How does a helical protein grip a set of strands that display greasy and aromatic side chains, with charged loops all around them? That is the problem posed by our target, the Centromere protein J C-terminal domain-containing protein from an unclassified Curtobacterium.

Here is the target: MPGRRTDTIDNTIYRDSRHDMHREDGPAVHWLDGTALWYIHGKLHRDGGPAIEHPTGKEEWYQHGKRHRDNGPAVTWPDGTTETWHHGVRQDLSNGEAAEN

We start from this 87-residue minibinder: MSVEEYAERELNRILKEMGANDPLVRELIREYFERFLYEAAELSSNEERRRLAAEFFREFSKVMSDAAVKAYFMELLLKALRAFEEQ

Computed backbone of the complex, before any changes:
């Protein structure tokens, strides 16, 4: 099901029949600040694109609720900075640095 | 169930889905969510509760820049609003 629209908490939200955030053909959540978030059955997820698009141009890729991208960085900033993540685990940290989330 | 017990249960569920997160972030979410629950319980209408939730999301957004963390806080608020509506 493509999801059913409601407006609440200063945003537009699409939900499945169990009331989890969900939309198959676009973002399931659109915040007033312009942030768009893609969900499938309550989990951040998008095939073929970032699951979070920020109004600043920052992009974040998620699969099944975890930061992930098969081919390329899962987080990109408009200044060219990137982060590589696979299944919620950061891949491009310097030796000895902890991931920040 | 008390506010604290409800908040603990919901936070444990959501924070597991977030993955590895800073303990300070977890405590910040708990602080805002518990305050919301206590204040919402004192209101007499769901319209007032929805307005309060919007206020809490805006205030949380001032101290939290990570969109995924903000989205989890929004999910907590939405689920709590639904619980109040079903009373």
């Amino acid at each position: 099901m493509p999801g059913r629209r409601t407006d609440t908490i200063d945003n537009t939200i699409y939900r499945d029949s169990r009331h989890d955030m969900h939309r198959e053909d676009g973002p399931a959540v659109h915040w007033l600040d312009g942030t768009a978030l893609w969900y499938i059955h309550g989990k951040l997820h998008r095939d073929g694109g970032p699951a979070i698009e920020h109004p600043t141009g920052k992009e974040e890729w998620y699969q099944h609720g975890k930061r992930h991208r098969d081919n390329g960085p899962a987080v990109t900033w408009p200044d060219g900075t990137t982060e590589t993540w696979h299944h919620g685990v950061r891949q491009d940290l310097s030796n000895g640095e902890a991931a920040e989330n | 169930m008390s506010v604290e017990e409800y908040a603990e249960r919901e936070l444990n569920r959501i924070l597991k889905e977030m993955g590895a997160n800073d303990p300070l972030v977890r405590e910040l979410i708990r602080e805002y969510f518990e305050r919301f629950l206590y204040e919402a319980a004192e209101l007499s209408s769901n319209e007032e509760r929805r307005r309060l939730a919007a206020e809490f999301f805006r205030e949380f957004s001032k101290v939290m820049s990570d969109a995924a963390v903000k989205a989890y806080f929004m999910e907590l608020l939405l689920k709590a609003l639904r619980a109040f509506e079903e009373q």

The binder's third helix meets the target loop bearing Ile9 and Asp10, while its fourth lies across the target's Trp31, Val29 and Met21. All structures here are computed, so every effect on binding is a prediction rather than a measurement. Each step modifies the current lead, the best design so far, and is compared with it.

## Step 1: Position 66

We begin with binder Asp66 to Tyr. This loop aspartate forms a salt bridge with target Arg67.

The substitution is expected to reduce affinity, so we keep the starting design. Tyrosine finds no steady partner, and binder Arg58 also loses its bridge to target Asp10. Giving up those charge pairs probably contributes.

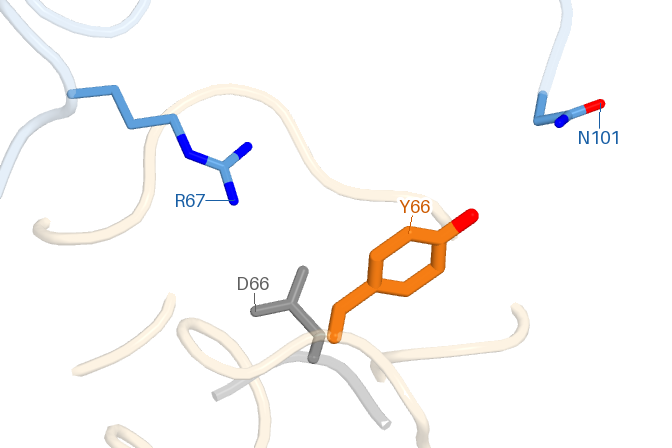
Binder Asp66 to Tyr near target Arg67 and Asn101, with the old side chain gray, the new one orange and target residues blue. Here and below, any dashes link polar atoms that lie close in one sampled model; only those that persist from model to model count as bonds in the text.

## Step 2: Positions 53 and 67

Next come binder Ala53 to Ser and Ala67 to Val. Ala53, in helix 3, rests on target Ile9; Ala67, in helix 4, sits against target Trp31 and Ile52.

Predicted affinity is about the same, and neither is kept. Serine only grazes Ile9, while valine retains both partners and adds target His54 as the binder shifts. Gains and losses may cancel.

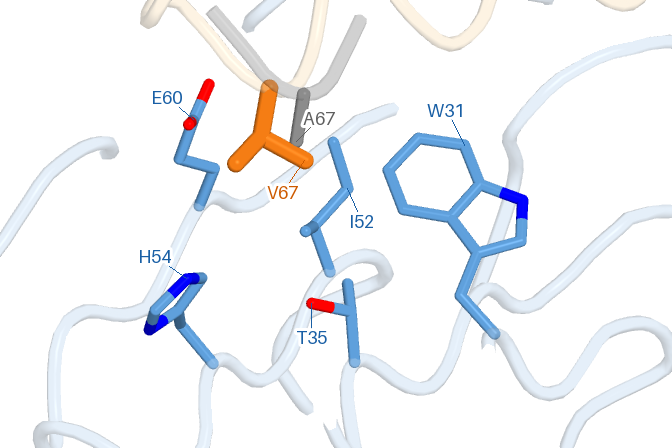
Binder Ala67 to Val beside target Trp31, Ile52 and His54.

## Step 3: Positions 68 and 70

In binder helix 4, we change Ala68 to Leu and Lys70 to Arg. The alanine only brushes target Leu44, Ile52 and Tyr62; the lysine lies against target Trp31 and pairs with Asp33.

This variant is predicted to bind more tightly and becomes the current lead. Leucine settles against Tyr62 and arginine preserves the lysine's contacts, although binder Asp66 loses its salt bridge. Better coverage of the tyrosine ring is a plausible reason, but we cannot separate the two substitutions.

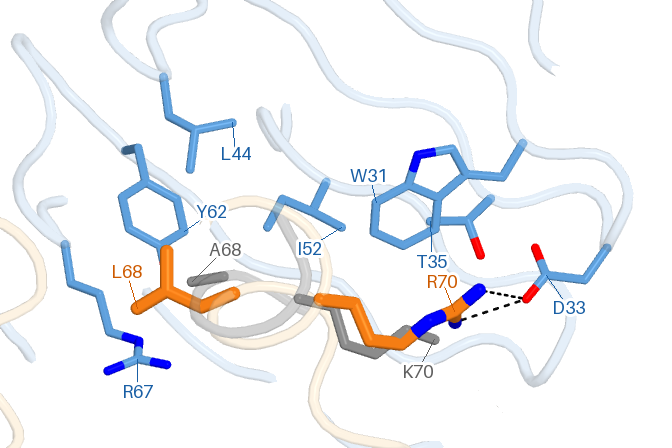
Binder Ala68 to Leu and Lys70 to Arg, with target Trp31, Asp33 and Tyr62.

## Step 4: Position 82

Farther along helix 4, we try binder Arg82 to Gln. The arginine leans on target His19.

Affinity is expected to stay much the same, and arginine remains. Glutamine also reaches His19, suggesting that this contact does not require a positive charge.

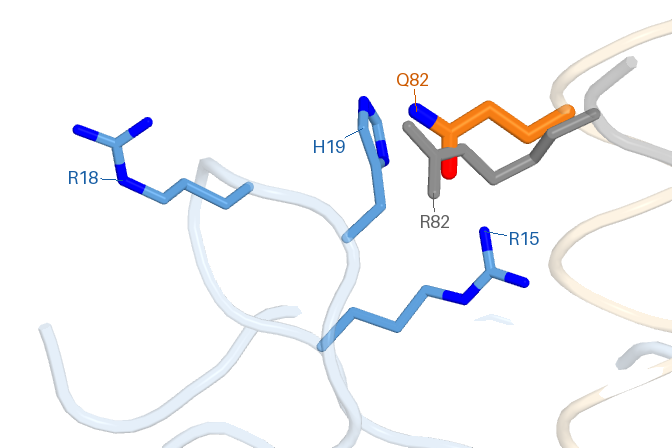
Binder Arg82 to Gln near target Arg15, Arg18 and His19.

## Step 5: Positions 54 and 68

Now take binder Ala54 to Lys with Leu68 to Met. Ala54, in helix 3, touches target Ile9 and Asp10, and Leu68 covers target Tyr62.

The pair leaves predicted affinity essentially unchanged and is set aside. Lysine adds a salt bridge to Asp10, while methionine moves to target Leu44. Some packing against target Ile9 and Ile13 disappears elsewhere, perhaps offsetting the added attraction.

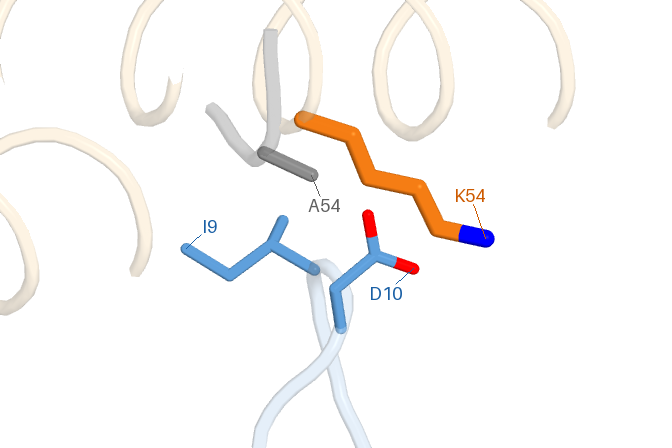
Binder Ala54 to Lys beside target Ile9 and Asp10.

## Step 6: Position 75

What about binder Glu75 to Phe? This helix 4 glutamate lies against target Met21.

The design is predicted to bind more weakly, so glutamate stays. The ring scarcely reaches Met21, binder Ala67 loses target Trp31, and binder Leu68 loses target Tyr62. Although phenylalanine is a natural partner for methionine, its bulk may unsettle the helix here.

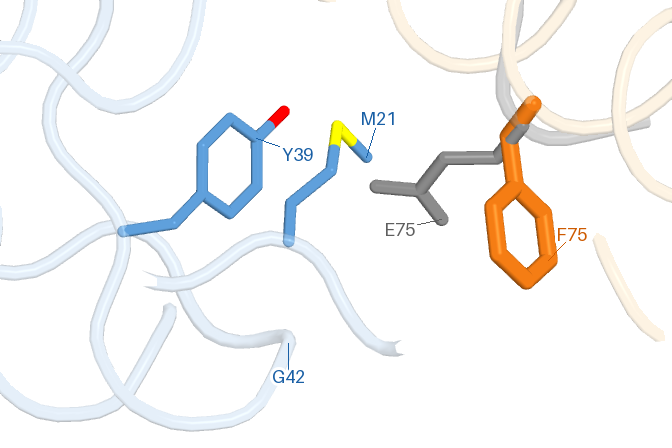
Binder Glu75 to Phe near target Met21 and Tyr39.

## Step 7: Position 67

Binder Ala67 to Gly removes the methyl group that meets target Trp31 and Ile52.

This is expected to reduce affinity sharply, and we discard it. No reliable bound arrangement emerges, so we have no new contacts to read. Glycine may both leave a gap and loosen the start of helix 4.

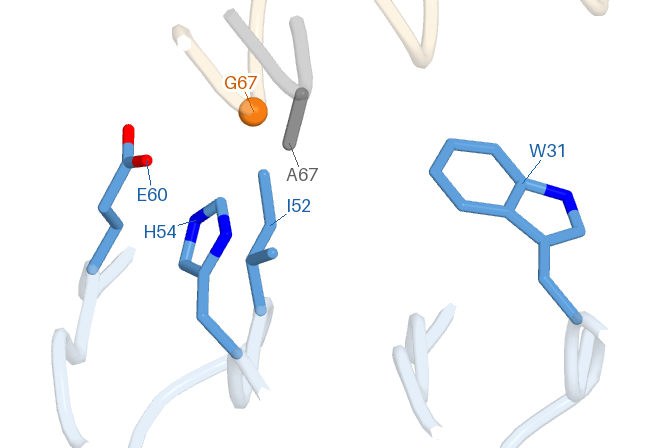
Binder Ala67 to Gly with target Trp31, Ile52 and His54.

## Step 8: Positions 67 and 82

Here we combine binder Ala67 to Trp with Arg82 to Asp. The alanine contacts target Trp31 and Ile52, the arginine target His19.

The variant is predicted to bind far more weakly and is dropped. Its placement on the target is uncertain. Tryptophan may be too large for the alanine's space, though the charge reversal could also contribute.

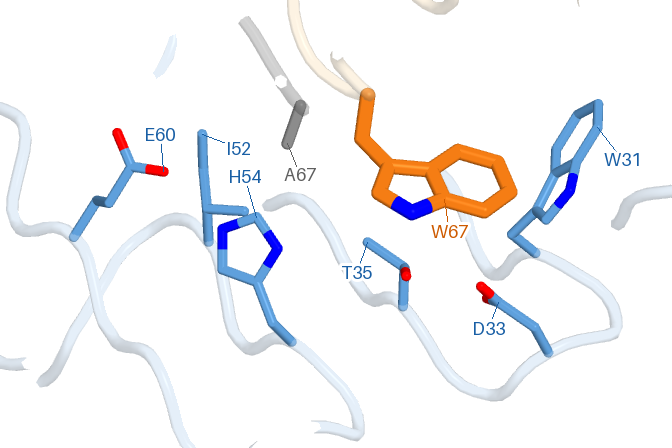
Binder Ala67 to Trp among target Trp31, Ile52, His54 and Glu60.

## Step 9: Position 32

We move to helix 2 for binder Tyr32 to Ser. The tyrosine has no lasting contact with the target.

The substitution is expected to enhance affinity, and it joins the current lead. Serine has no steady partner either, but binder Leu78 now meets target Met21. Binder Glu17 pairs with target Lys43, which also has the like charge of binder Arg13 nearby. The helices may have settled differently; local contacts do not explain the gain.

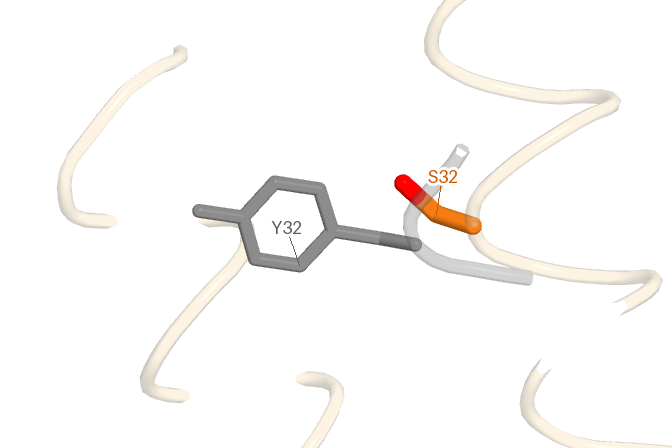
Binder Tyr32 to Ser, with no target residue close enough to draw.

## Step 10: Position 8

In helix 1, binder Glu8 to Leu replaces another residue with no steady target partner.

The design is predicted to bind about as tightly as before, so we retain glutamate. Leucine also stays out of the interface, which probably explains the indifference.

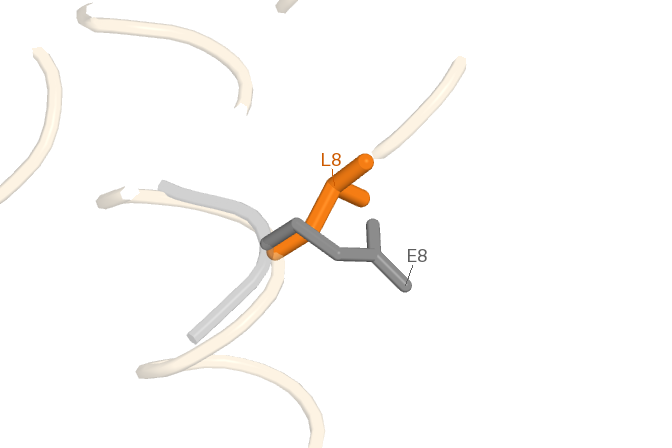
Binder Glu8 to Leu, with no target residue near enough to show.

## Step 11: Positions 19 and 68

Consider binder Gly19 to Pro with Leu68 to Ser. The loop glycine makes no steady target contact; in the current lead, the leucine touches target Tyr62 and Asn101.

Together they are expected to reduce affinity greatly, and neither survives. Proline reaches Asn101, but serine merely skims target Tyr62 and Arg67, and binder Lys79 loses a bridge to target Asp20. Lost nonpolar packing, a strained loop, or both could be responsible.

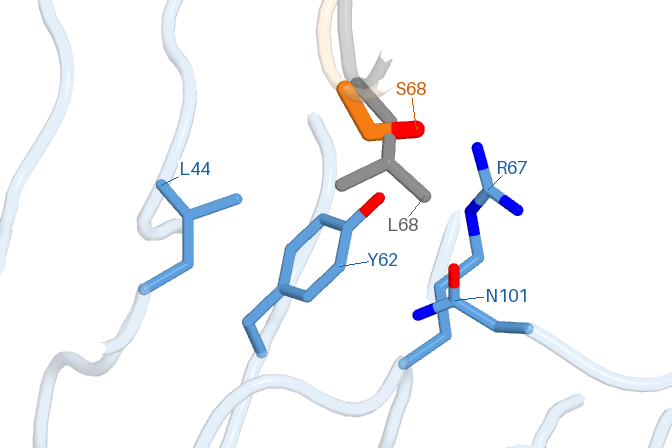
Binder Leu68 to Ser near target Tyr62, Arg67 and Asn101.

## Step 12: Position 79

Binder Lys79 to Tyr replaces the helix 4 residue that forms a salt bridge with target Asp20.

Weaker binding is predicted, so lysine stays. Tyrosine makes only glancing contact with Asp20, and a neutral ring presumably cannot replace the attraction between opposite charges.

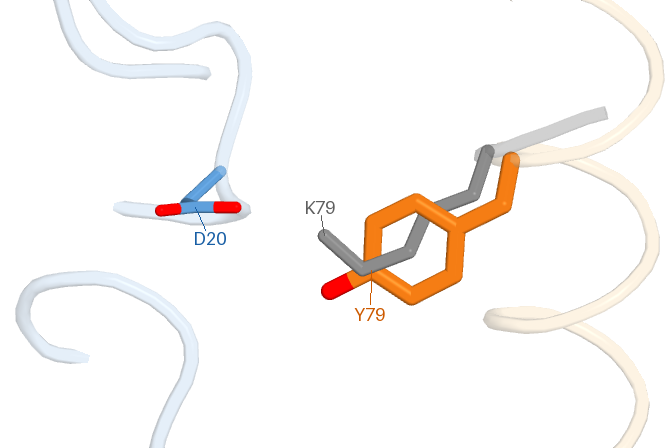
Binder Lys79 to Tyr beside target Asp20.

## Step 13: Positions 54 and 79

Now we make binder Ala54 to Ile and Lys79 to Ile. The alanine sits on target Ile9 and Asp10, while the lysine pairs with target Asp20.

This design is predicted to bind much more weakly and is rejected. Ile54 keeps the alanine's partners, but Ile79 has none, and binder Leu78 leaves target Met21. The missing salt bridge is a likely contributor, and two beta-branched residues may also destabilize the helices.

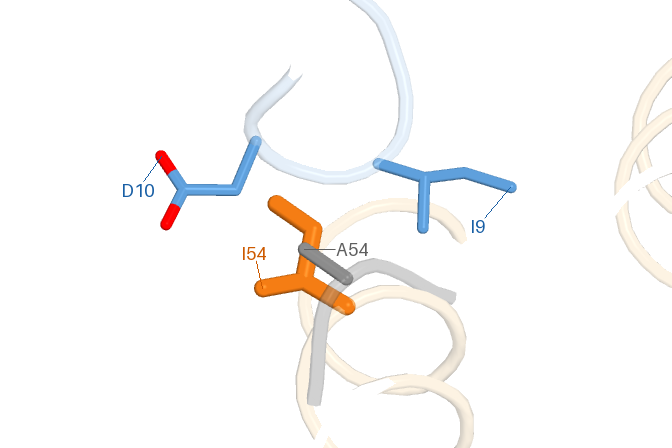
Binder Ala54 to Ile with target Ile9 and Asp10.

## Step 14: Positions 74 and 78

In the middle of helix 4, we try binder Met74 to Asn and Leu78 to Gln. The methionine nestles among target Met21, Val29 and Trp31; the leucine meets target Ile13 and Met21.

We expect a large loss of affinity, and the current lead stands. Both amides make only faint contact, and binder Leu68 loses target Tyr62. Polar groups probably cover this greasy patch poorly, since they shed water for little in return.

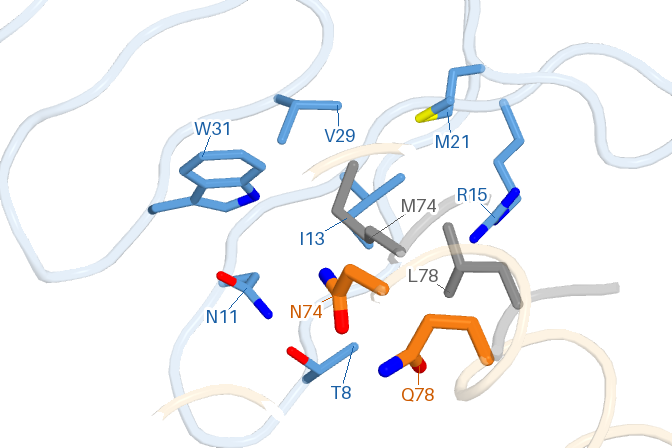
Binder Met74 to Asn and Leu78 to Gln, with target Ile13, Met21, Val29 and Trp31.

## Step 15: Positions 57 and 67

Binder Phe57 to Thr comes with Ala67 to Asn. Phe57 touches target Trp31 from helix 3, and Ala67 touches target Trp31 and Ile52 from helix 4.

The combination is expected to reduce affinity severely, so we leave it behind. The binder can no longer be placed with confidence. Replacing nonpolar neighbors of Trp31 with polar ones may be the cause, though we cannot apportion the blame.

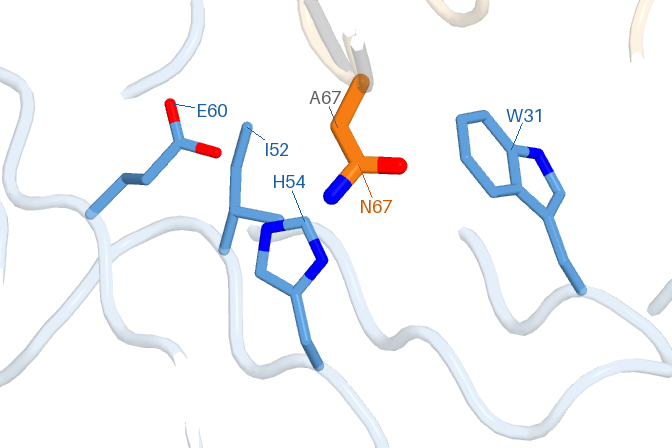
Binder Ala67 to Asn, laid onto the earlier design's pose, near target Trp31 and Ile52.

## Step 16: Positions 68 and 74

Next are binder Leu68 to Arg and Met74 to Tyr. The leucine contacts target Tyr62 and Asn101, the methionine target Met21, Val29 and Trp31.

The variant is predicted to bind more weakly and is not adopted. Both residues keep those partners; arginine adds a hydrogen bond to Asn101, and tyrosine adds one to the backbone of target Ile9. However, binder Glu17 and Arg58 lose their salt bridges, so accommodating larger side chains may cost more than it gains.

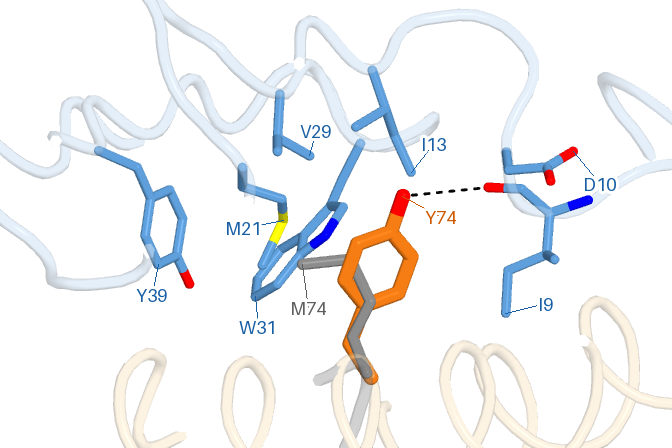
Binder Met74 to Tyr among target Ile9, Met21, Val29 and Trp31.

## Step 17: Position 74

Binder Met74 to His changes only the side chain lying on target Met21, Val29 and Trp31.

Far weaker binding is predicted, and methionine remains. Histidine keeps Trp31, touches target Ile9 and Ile13, and hydrogen-bonds to target Asn11, but abandons Met21 and Val29. Binder Lys79 also loses its bridge. A rigid, polar ring apparently suits this patch less well than a flexible, nonpolar chain.

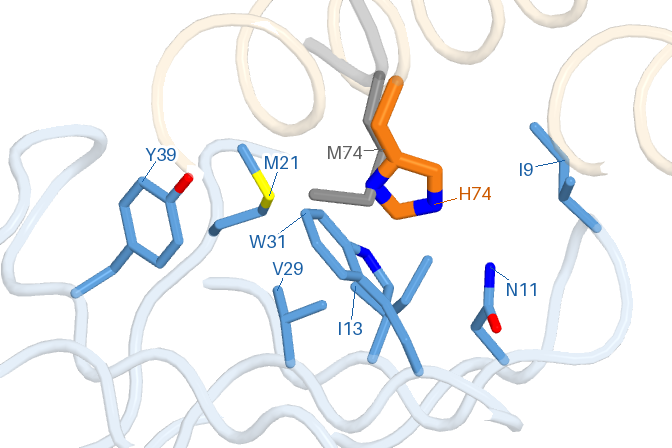
Binder Met74 to His with target Asn11, Met21, Val29 and Trp31.

## Step 18: Position 79

Binder Lys79 to Glu reverses the charge of the residue paired with target Asp20.

This is expected to reduce affinity, so we keep lysine. Glutamate holds no steady contact, and binder Glu75 and Leu78 both lose target Met21. As with tyrosine and isoleucine, the lost salt bridge is a likely factor, here perhaps joined by repulsion.

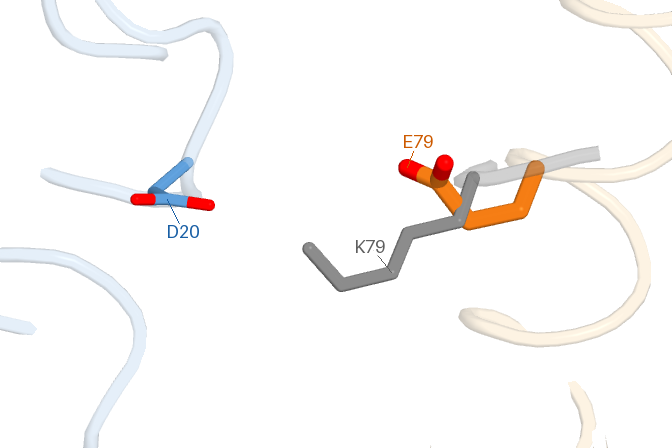
Binder Lys79 to Glu near target Asp20.

## What this target asks of a binder

The best design overall comes from step 9 and carries Ala68 to Leu, Lys70 to Arg and Tyr32 to Ser. It is predicted to bind far more tightly than the start, with a confidently modeled interface.

Here is its sequence: MSVEEYAERELNRILKEMGANDPLVRELIRESFERFLYEAAELSSNEERRRLAAEFFREFSKVMSDALVRAYFMELLLKALRAFEEQ

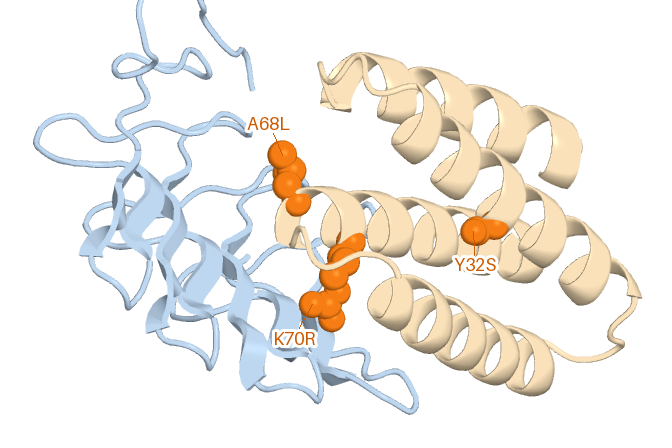
The final complex, with the target pale blue, the binder pale orange and side chains that differ from the start as orange spheres.

The predictions favor a nonpolar center. Binder Phe57, Ala67, Ala71 and Met74 gather around target Trp31, while binder Leu78 covers target Ile13 and Met21. Position 67 does best with a small nonpolar side chain, alanine or perhaps valine, and position 74 with flexible methionine. Binder Leu68 and Arg70 are favored as a pair, and Ser32 helps without a steady target contact.

Around that center, the predictions favor complementary charges: binder Lys79 with target Asp20 has the best support, alongside binder Arg58, Arg70 and Glu17 with target Asp10, Asp33 and Lys43, respectively. They argue against glycine at binder position 67, histidine at 74, phenylalanine at 75 and losing the positive charge at 79. Paired substitutions also cast doubt on bulky or polar residues at 67 and polar ones at 57, 68, 74 and 78. Above all, the predictions favor preserving the snug nonpolar fit and its bordering salt bridges over adding hydrogen bonds at their expense.